# Nanobody substitutions against an HNH endonuclease domain protein

An arginine on a helix of the target, an HNH endonuclease domain protein, is the landmark of this site: both CDR2 and CDR3 of the starting nanobody reach it. All structures and binding outcomes described here are computed predictions, not measurements.

Target sequence: MEMITTEVFTNELTNILNEAKLKGISYIDIQSRDLHIRVGGYPGKNHRMPTCCTVMKKMMKSRDYIINQPPKGLGATLVIRYYIE

Starting nanobody: EVQLVESGGRLVRTGGSLRLSCAASGFTSDIKAMGWFRQAPGKEREVVAAIFLRNGNTWHADFVKGRFTISRDNAKNTVYLQMNSLKPEDTAVYYCAAAVLVGRAANAEYYDYWGQGTQVTVSS

Here is the predicted structure of the unmutated complex.
């Protein structure tokens, strides 16, 4: 069983943002639930949603902003708008 | 170009079951996700379920949890929606959709290709 770490989420988020750049869109909205499903291990009792959300927030740049903040801050409903270049 | 063809929609009684199919053809190698959406008369189109094709991971909307299951046939580029315990509220046109890039699987705007839809009608 592969461990799901900060690096796993970071690499997948980086891949999504690079694909968005290649597609030529100006921004992409990413939800924490979908990012975690993409890497695996969600849903499930051993999920790493807090780690997923932390990575998403850490990778924000100055133009980026949170569209939806989960009530407890680190949940599956976090949505961040990432601007592409 | 990707083409999506749904099949399997029909009239069923409340409590019944139905399986929808969506066959993808054309240049499908860039498709990263597929999903099922539905639209009832007078309502906005809403996501039912999605599947990420790289690893087969799935997501289902809360209103169908436990009743509907998305699945796929890797060999045939086909996705399915198994619908059990059908209710009149499930009456809608069901659409298959495919995406090259998905940030939010619940948002129709992230899907690049759409089928024509298949009607599901659930009678009391």
């Amino acid at each position: 069983m592969e461990m799901i770490t900060t690096e796993v989420f970071t690499n997948e988020l980086t891949n999504i943002l690079n694909e968005a750049k290649l597609k030529g869109i100006s921004y992409i909205d990413i939800q924490s639930r979908d990012l975690h499903i993409r890497v695996g291990g969600y849903p499930g009792k051993n999920h790493r949603m807090p780690t997923c959300c932390t990575v998403m927030k850490k990778m924000m740049k100055s133009r980026d902003y949170i569209i939806n903040q989960p009530p407890k801050g680190l949940g599956a409903t976090l949505v961040i708008r990432y601007y592409i270049e | 170009e990707v083409q999506l063809v749904e099949s399997g929609g029909r009239l069923v009684r409340t409590g019944g079951s139905l399986r929808l199919s969506c066959a993808a053809s054309g240049f499908t190698s860039d498709i990263k996700a597929m999903g099922w959406f539905r639209q009832a008369p007078g309502k906005e189109r809403e996501v039912v379920a999605a599947i990420f094709l790289r690893n087969g991971n799935t997501w289902h909307a809360d209103f169908v949890k436990g009743r509907f299951t998305i699945s796929r046939d890797n060999a045939k580029n086909t996705v399915y929606l198994q619908m059990n315990s059908l209710k009149p509220e499930d009456t809608a046109v069901y659409y298959c959709a495919a995406a090259v890039l998905v940030g939010r699987a619940a948002n129709a705007e992230y899907y690049d290709y759409w089928g024509q839809g298949t009607q599901v009608t659930v009678s009391s």

Numbering runs sequentially along each chain, with no antibody scheme. At the start, CDR2 covers the target's Ile37 and Arg38, while CDR3 lies along its Ile28–Gln31 strand and reaches the helix bearing Glu19 and Lys23. Each mutant is built on and compared with the reference, the best design so far.

## The edge of CDR2

Thr58Ser removes a methyl group from a binder residue that only grazes the target's Ile37. The mutant ranks better and becomes the reference. Serine makes the same faint contact, so the interface offers no clear explanation.

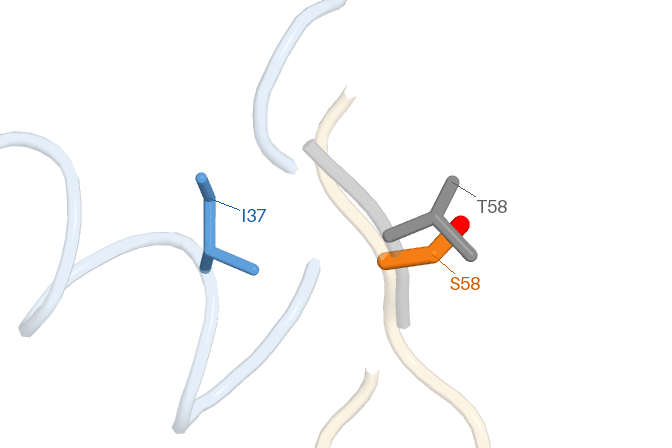
Thr58Ser beside target Ile37, with the old side chain in gray, the new one in orange and the target in blue. Here and below, any dashes link polar atoms that lie close in one sampled model; only those that persist from model to model count as bonds in the text.

## CDR3 along the target strand

Arg104Leu replaces an arginine that lies against target Asp29, Ile30, Gln31 and Val79 and hydrogen-bonds to Gln31. The substitution is predicted to strengthen binding and is carried forward. The pose shifts, and leucine settles against target Ile16, Ile28, Ile30 and Asp34, while binder Leu101 loses much of its packing. This isoleucine-rich patch probably suits a compact hydrophobic side chain better than a long, charged one.

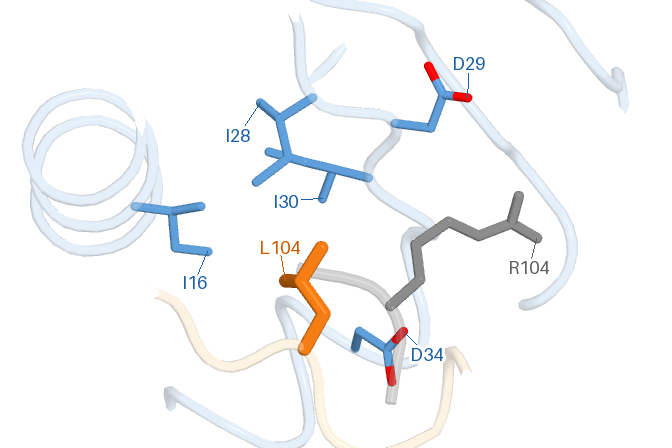
Arg104Leu, with the old binder overlaid on the new pose, among target Ile16, Ile28, Asp29, Ile30 and Asp34.

Gly103Leu and Asp112Glu come together. In the reference, the glycine's backbone hydrogen-bonds to target Arg38, and the aspartate forms a salt bridge with target Lys23. This mutant scores far below the reference and cannot be placed reliably on the target. Leucine may crowd the loop, but its effect cannot be separated from that of the longer acid.

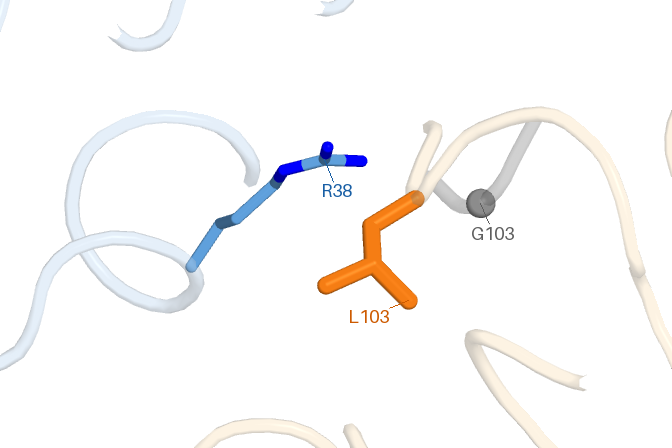
Gly103Leu with target Arg38.

## Around target Ile37 and Arg38

Asn57Gly removes a CDR2 side chain at a position that hydrogen-bonds to the backbone of target Ile37 and Arg38, and Ala105Leu enlarges a CDR3 residue resting on Ile37. The double mutant ranks better and is the new reference. In a shifted pose, Gly57 only brushes Ile37, while Leu105 lies against target Asp34 and bonds to it through its own backbone. Binder Arg54 and Asn55 gain hydrogen bonds to the backbone of Arg38 and Ile37, respectively. The loops may seat better around the helix, though neither substitution can take the credit alone.

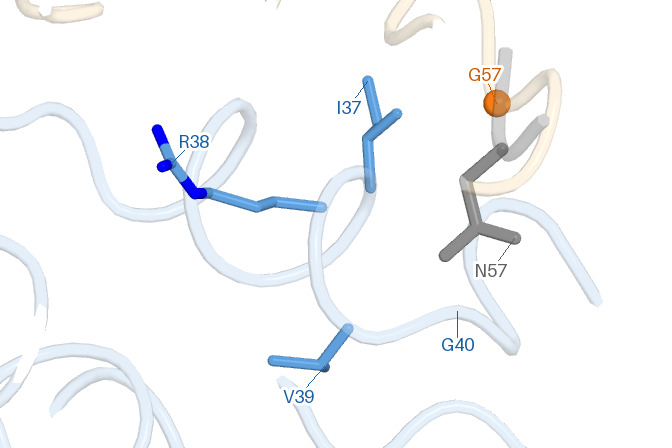
Asn57Gly near target Ile37, Arg38, Val39 and Gly40.

Asn55His puts a ring in place of the CDR2 amide that bonds to the backbone of target Ile37 and Arg38. It ranks worse. Histidine only skims target Arg38 and Val39, and binder Arg54 also loses its bond to the Arg38 backbone. The ring probably cannot reproduce the amide's hydrogen-bonding geometry.

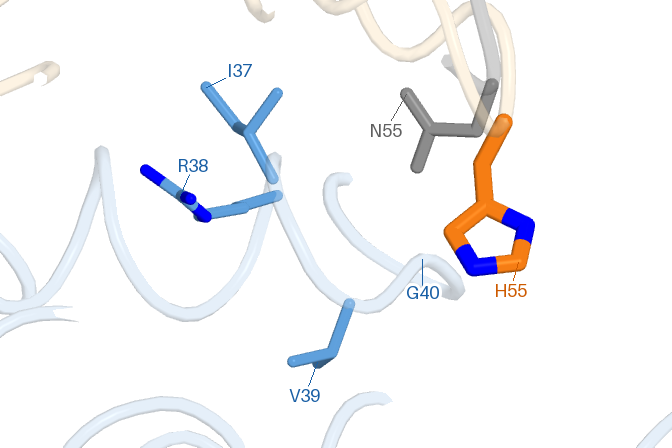
Asn55His near target Ile37, Arg38, Val39 and Gly40.

Phe52Asp swaps a CDR2 aromatic ring, which rests on target Asp34, Ile37 and Arg38, for a short acid. Binding is predicted to weaken greatly, and no dependable pose emerges. Likely causes are the loss of nonpolar surface and a new negative charge near Asp34.

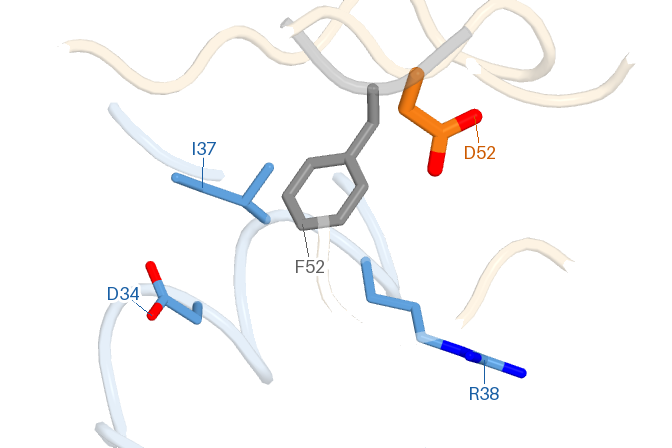
Phe52Asp with target Asp34, Ile37 and Arg38.

Asn55Asp keeps the shape of the residue bonded to the target's Ile37 and Arg38 backbone but makes it an acid. The mutant scores far below the reference. Aspartate makes only glancing contact, and a salt bridge gained between binder Asp112 and target Lys23 does not compensate. Backbone carbonyls need a hydrogen-bond donor, which asparagine has and aspartate lacks, and this probably explains the drop.

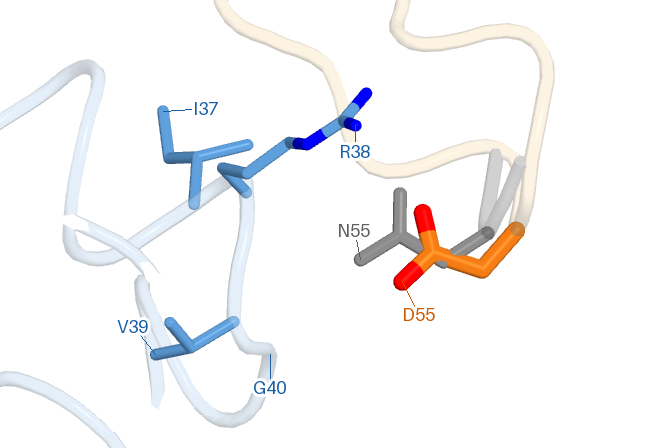
Asn55Asp beside target Ile37, Arg38, Val39 and Gly40.

Phe52Gly and Trp59Thr together remove the CDR2 rings that cover target Asp34, Ile37 and Arg38 (the phenylalanine) and Arg33 (the tryptophan). The result ranks far worse. Gly52 hardly reaches Ile37, Thr59 contacts Ile37 in place of Arg33, and binder Asn55 trades its bond to the Ile37 backbone for one to target Val39. Lost aromatic packing is a plausible cause, although each substitution's share is unknown.

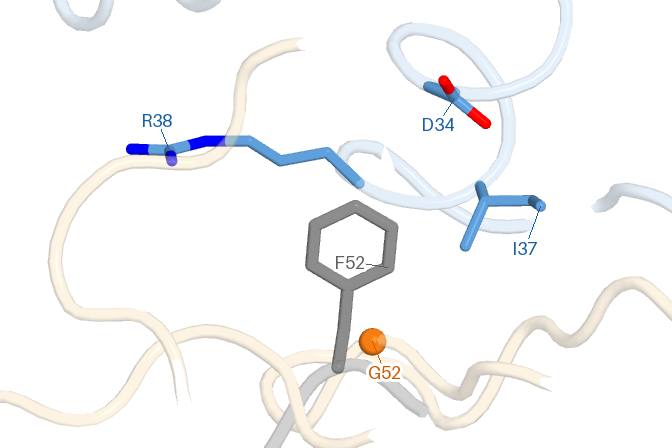
Phe52Gly with target Asp34, Ile37 and Arg38.

Arg54Trp replaces a CDR2 arginine that forms a salt bridge with target Glu12 and bonds to the backbone of target Arg38. It is predicted to weaken binding sharply. Tryptophan keeps the backbone bond and leans on Arg38, but the salt bridge is gone. Binder Lys32 also comes close to the like-charged Arg38, and binder Leu101 loses packing. The charge pair with Glu12 seems to be worth more than added bulk.

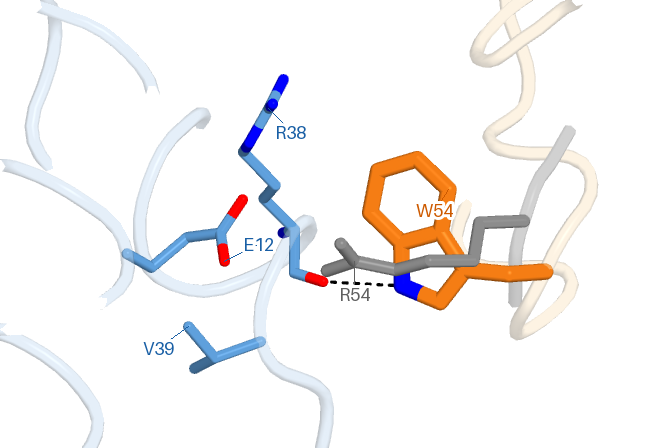
Arg54Trp with target Glu12, Arg38 and Val39.

Gly57Val adds a branched side chain where the binder only brushes target Ile37. This mutant ranks far worse. Valine does rest against Ile37, and binder Leu104 gains contact with target Val79, so the contacts do not explain the result. The loop may need a backbone conformation that glycine adopts more easily.

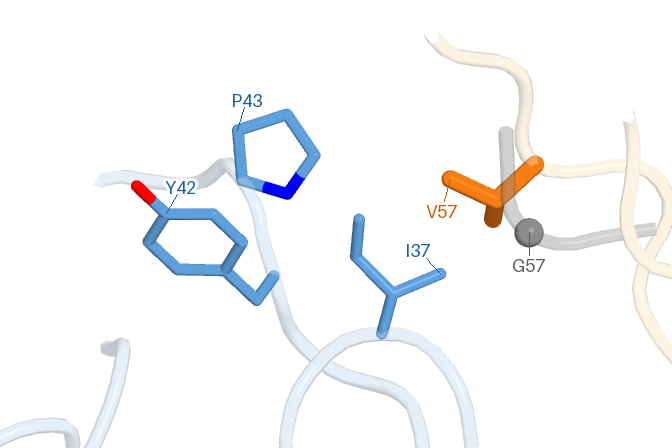
Gly57Val near target Ile37, Tyr42 and Pro43.

Leu105Gly strips the side chain from the CDR3 residue that lies against target Asp34 and bonds to it through the backbone. It scores far below the reference. The hydrogen bond survives but the packing does not, and binder Leu101 loses its hold on target Ala20, Ile25 and Ile28. Leucine may both cover the helix and steady a loop that glycine leaves too flexible.

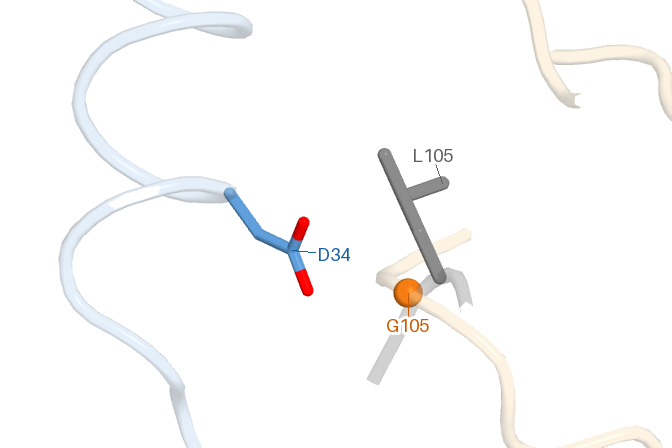
Leu105Gly beside target Asp34.

Phe52Leu puts a smaller hydrophobic residue in place of the ring spanning target Asp34, Ile37 and Arg38. The mutant ranks worse. Leucine holds on to Ile37 and Arg38 but loses Asp34. The setback is milder than with aspartate, suggesting that nonpolar character does part of the job and the ring's breadth does the rest.

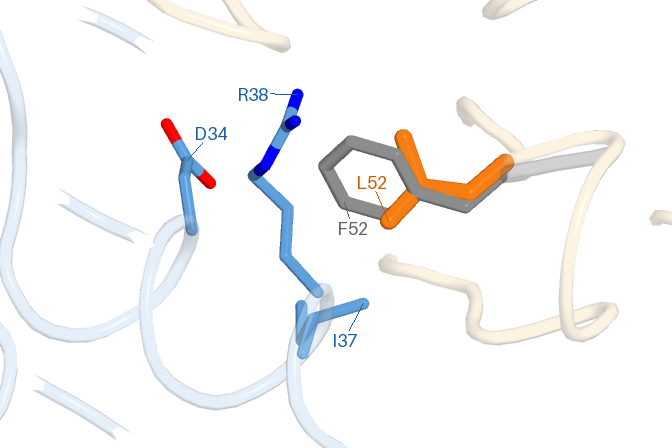
Phe52Leu with target Asp34, Ile37 and Arg38.

Phe52Pro exchanges the same ring, with its contacts to target Asp34, Ile37 and Arg38, for proline. Predicted binding weakens greatly. Only the Ile37 contact remains, and binder Arg54 and Asn55 lose hydrogen bonds to the target backbone. Proline probably covers too little of the helix and may also distort CDR2.

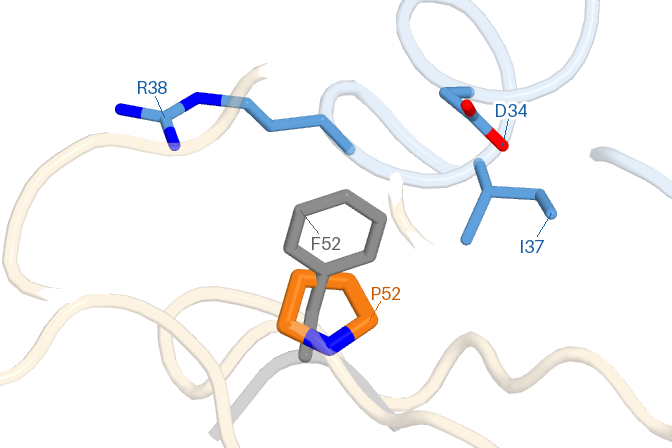
Phe52Pro with target Asp34, Ile37 and Arg38.

## The CDR3 tip and the CDR2 turn

Val102Phe enlarges a CDR3 residue in light contact with target Ile16, Ile28, Ile30 and Arg38. It ranks far worse than the reference. The ring presses against Ile16 and Ile28, but binder Leu104 loses its packing with Ile30, as does binder Tyr110 with target Asp29. The extra bulk appears to lever its neighbors off the strand.

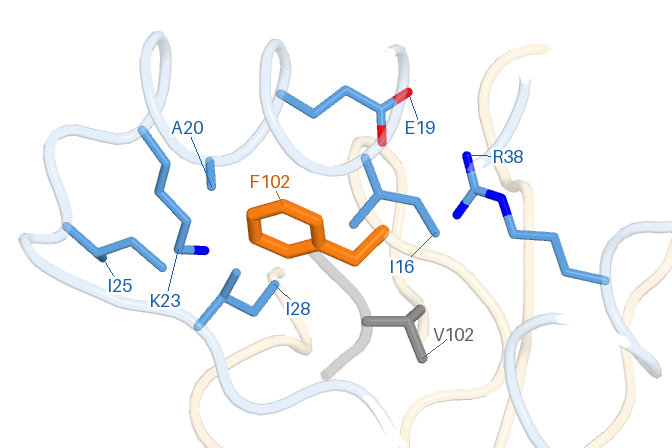
Val102Phe among target Ile16, Glu19, Ala20, Lys23, Ile25, Ile28 and Arg38.

Gly57Ser gives a small polar side chain to the CDR2 glycine that grazes target Ile37. The mutant scores far below the reference. Serine contacts Ile37 and hydrogen-bonds to its backbone, so again the contacts give no reason. That both serine and valine fare badly suggests a need for glycine's small size or backbone freedom.

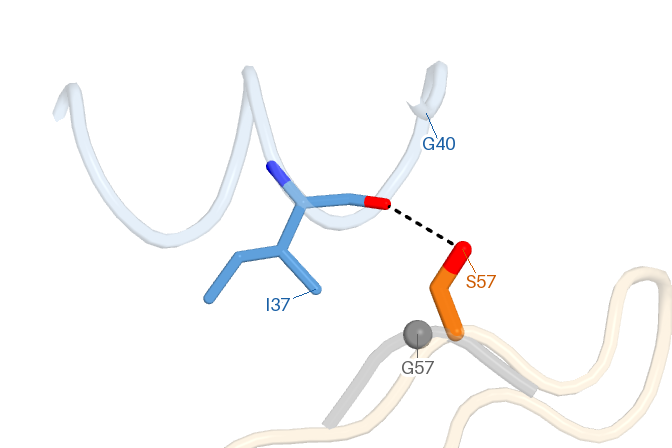
Gly57Ser near target Ile37 and Gly40.

Gly103Pro stiffens CDR3 where it passes lightly over target Ile28, Asp29, Ile30 and Asp34. The substitution is predicted to weaken binding by a wide margin. Proline meets Ile28, but binder Leu101 no longer rests on target Ile25, nor binder Tyr110 on Asp29. A constrained backbone probably keeps the loop from following the strand.

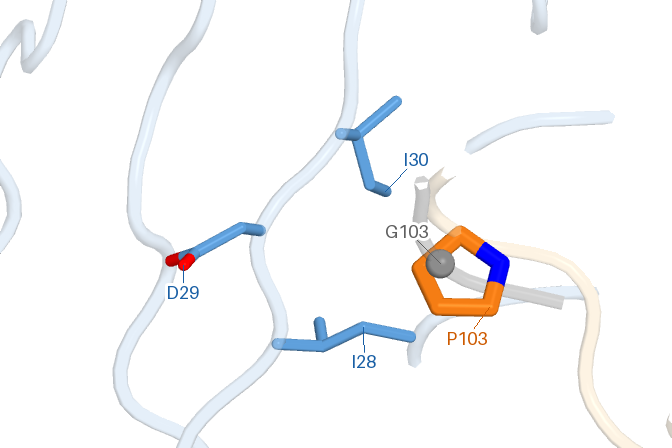
Gly103Pro beside target Ile28, Asp29 and Ile30.

Asn55Tyr is paired with Val102Glu. The asparagine bonds to the backbone of target Ile37 and Arg38, and the valine sits loosely among target Ile16, Ile28, Ile30 and Arg38. This mutant ranks far worse. In a shifted pose, Tyr55 retains the backbone bonds and reaches target Gly40, while Glu102 forms a salt bridge with Arg38 but lies near the like-charged target Glu12. Binder Arg54 loses its own bridge to Glu12. An acid may be costly in this partly nonpolar spot, though the tyrosine could also contribute.

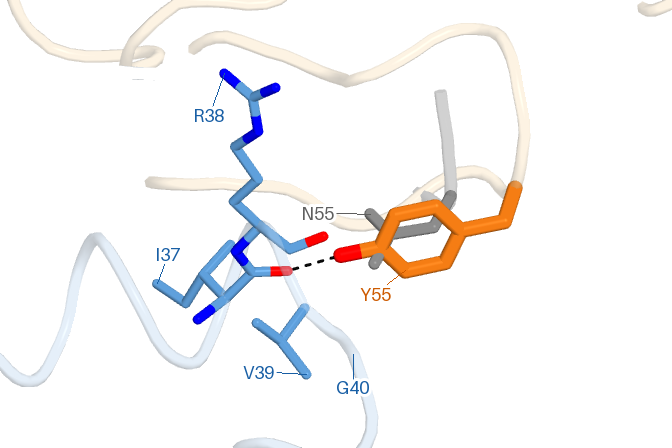
Asn55Tyr near target Ile37, Arg38, Val39 and Gly40.

## The whole interface

The best design carries Asn57Gly, Thr58Ser, Arg104Leu and Ala105Leu. It ranks far better than the starting nanobody, and its interface is predicted with confidence.

Final nanobody: EVQLVESGGRLVRTGGSLRLSCAASGFTSDIKAMGWFRQAPGKEREVVAAIFLRNGGSWHADFVKGRFTISRDNAKNTVYLQMNSLKPEDTAVYYCAAAVLVGLLANAEYYDYWGQGTQVTVSS

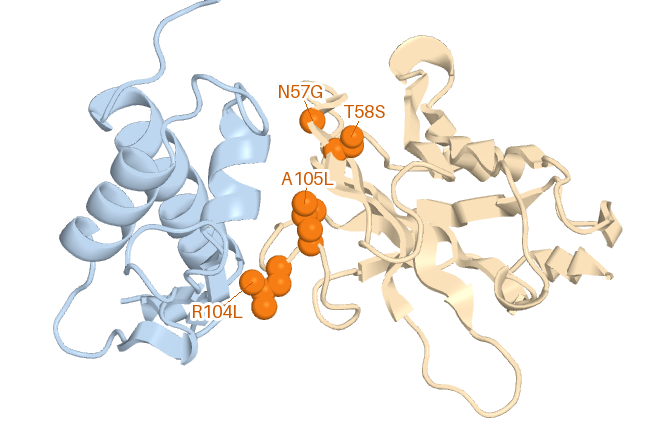
The final complex, with the target in pale blue, the binder in pale orange and side chains that differ from the start as orange spheres.

In CDR2, the predictions favor a broad aromatic ring at position 52 over target Asp34, Ile37 and Arg38, an arginine at 54 paired with target Glu12, and an asparagine at 55 bonded to the target backbone. They also prefer glycine at 57 and serine over threonine at 58, for reasons the contacts leave open.

In CDR3, they favor leucine at 104, which in the final pose lies on target Asp29, Ile30 and Gln31, and leucine over glycine at 105, against target Asp34. The modelled interface also includes binder Leu101 on target Glu19, Ala20, Ile25 and Ile28, binder Tyr110 on target Asp29, binder Trp59 on target Arg33, and a salt bridge from binder Lys32 to target Glu19, though none of these is tested alone.

The predictions argue against shrinking binder position 52, losing the charge at 54, placing an acid at 52 or 55, giving 57 a side chain, or making 102 bulkier or 103 more rigid. They favor side chains that leave both loops seated, since a new local contact often comes at the expense of contacts nearby.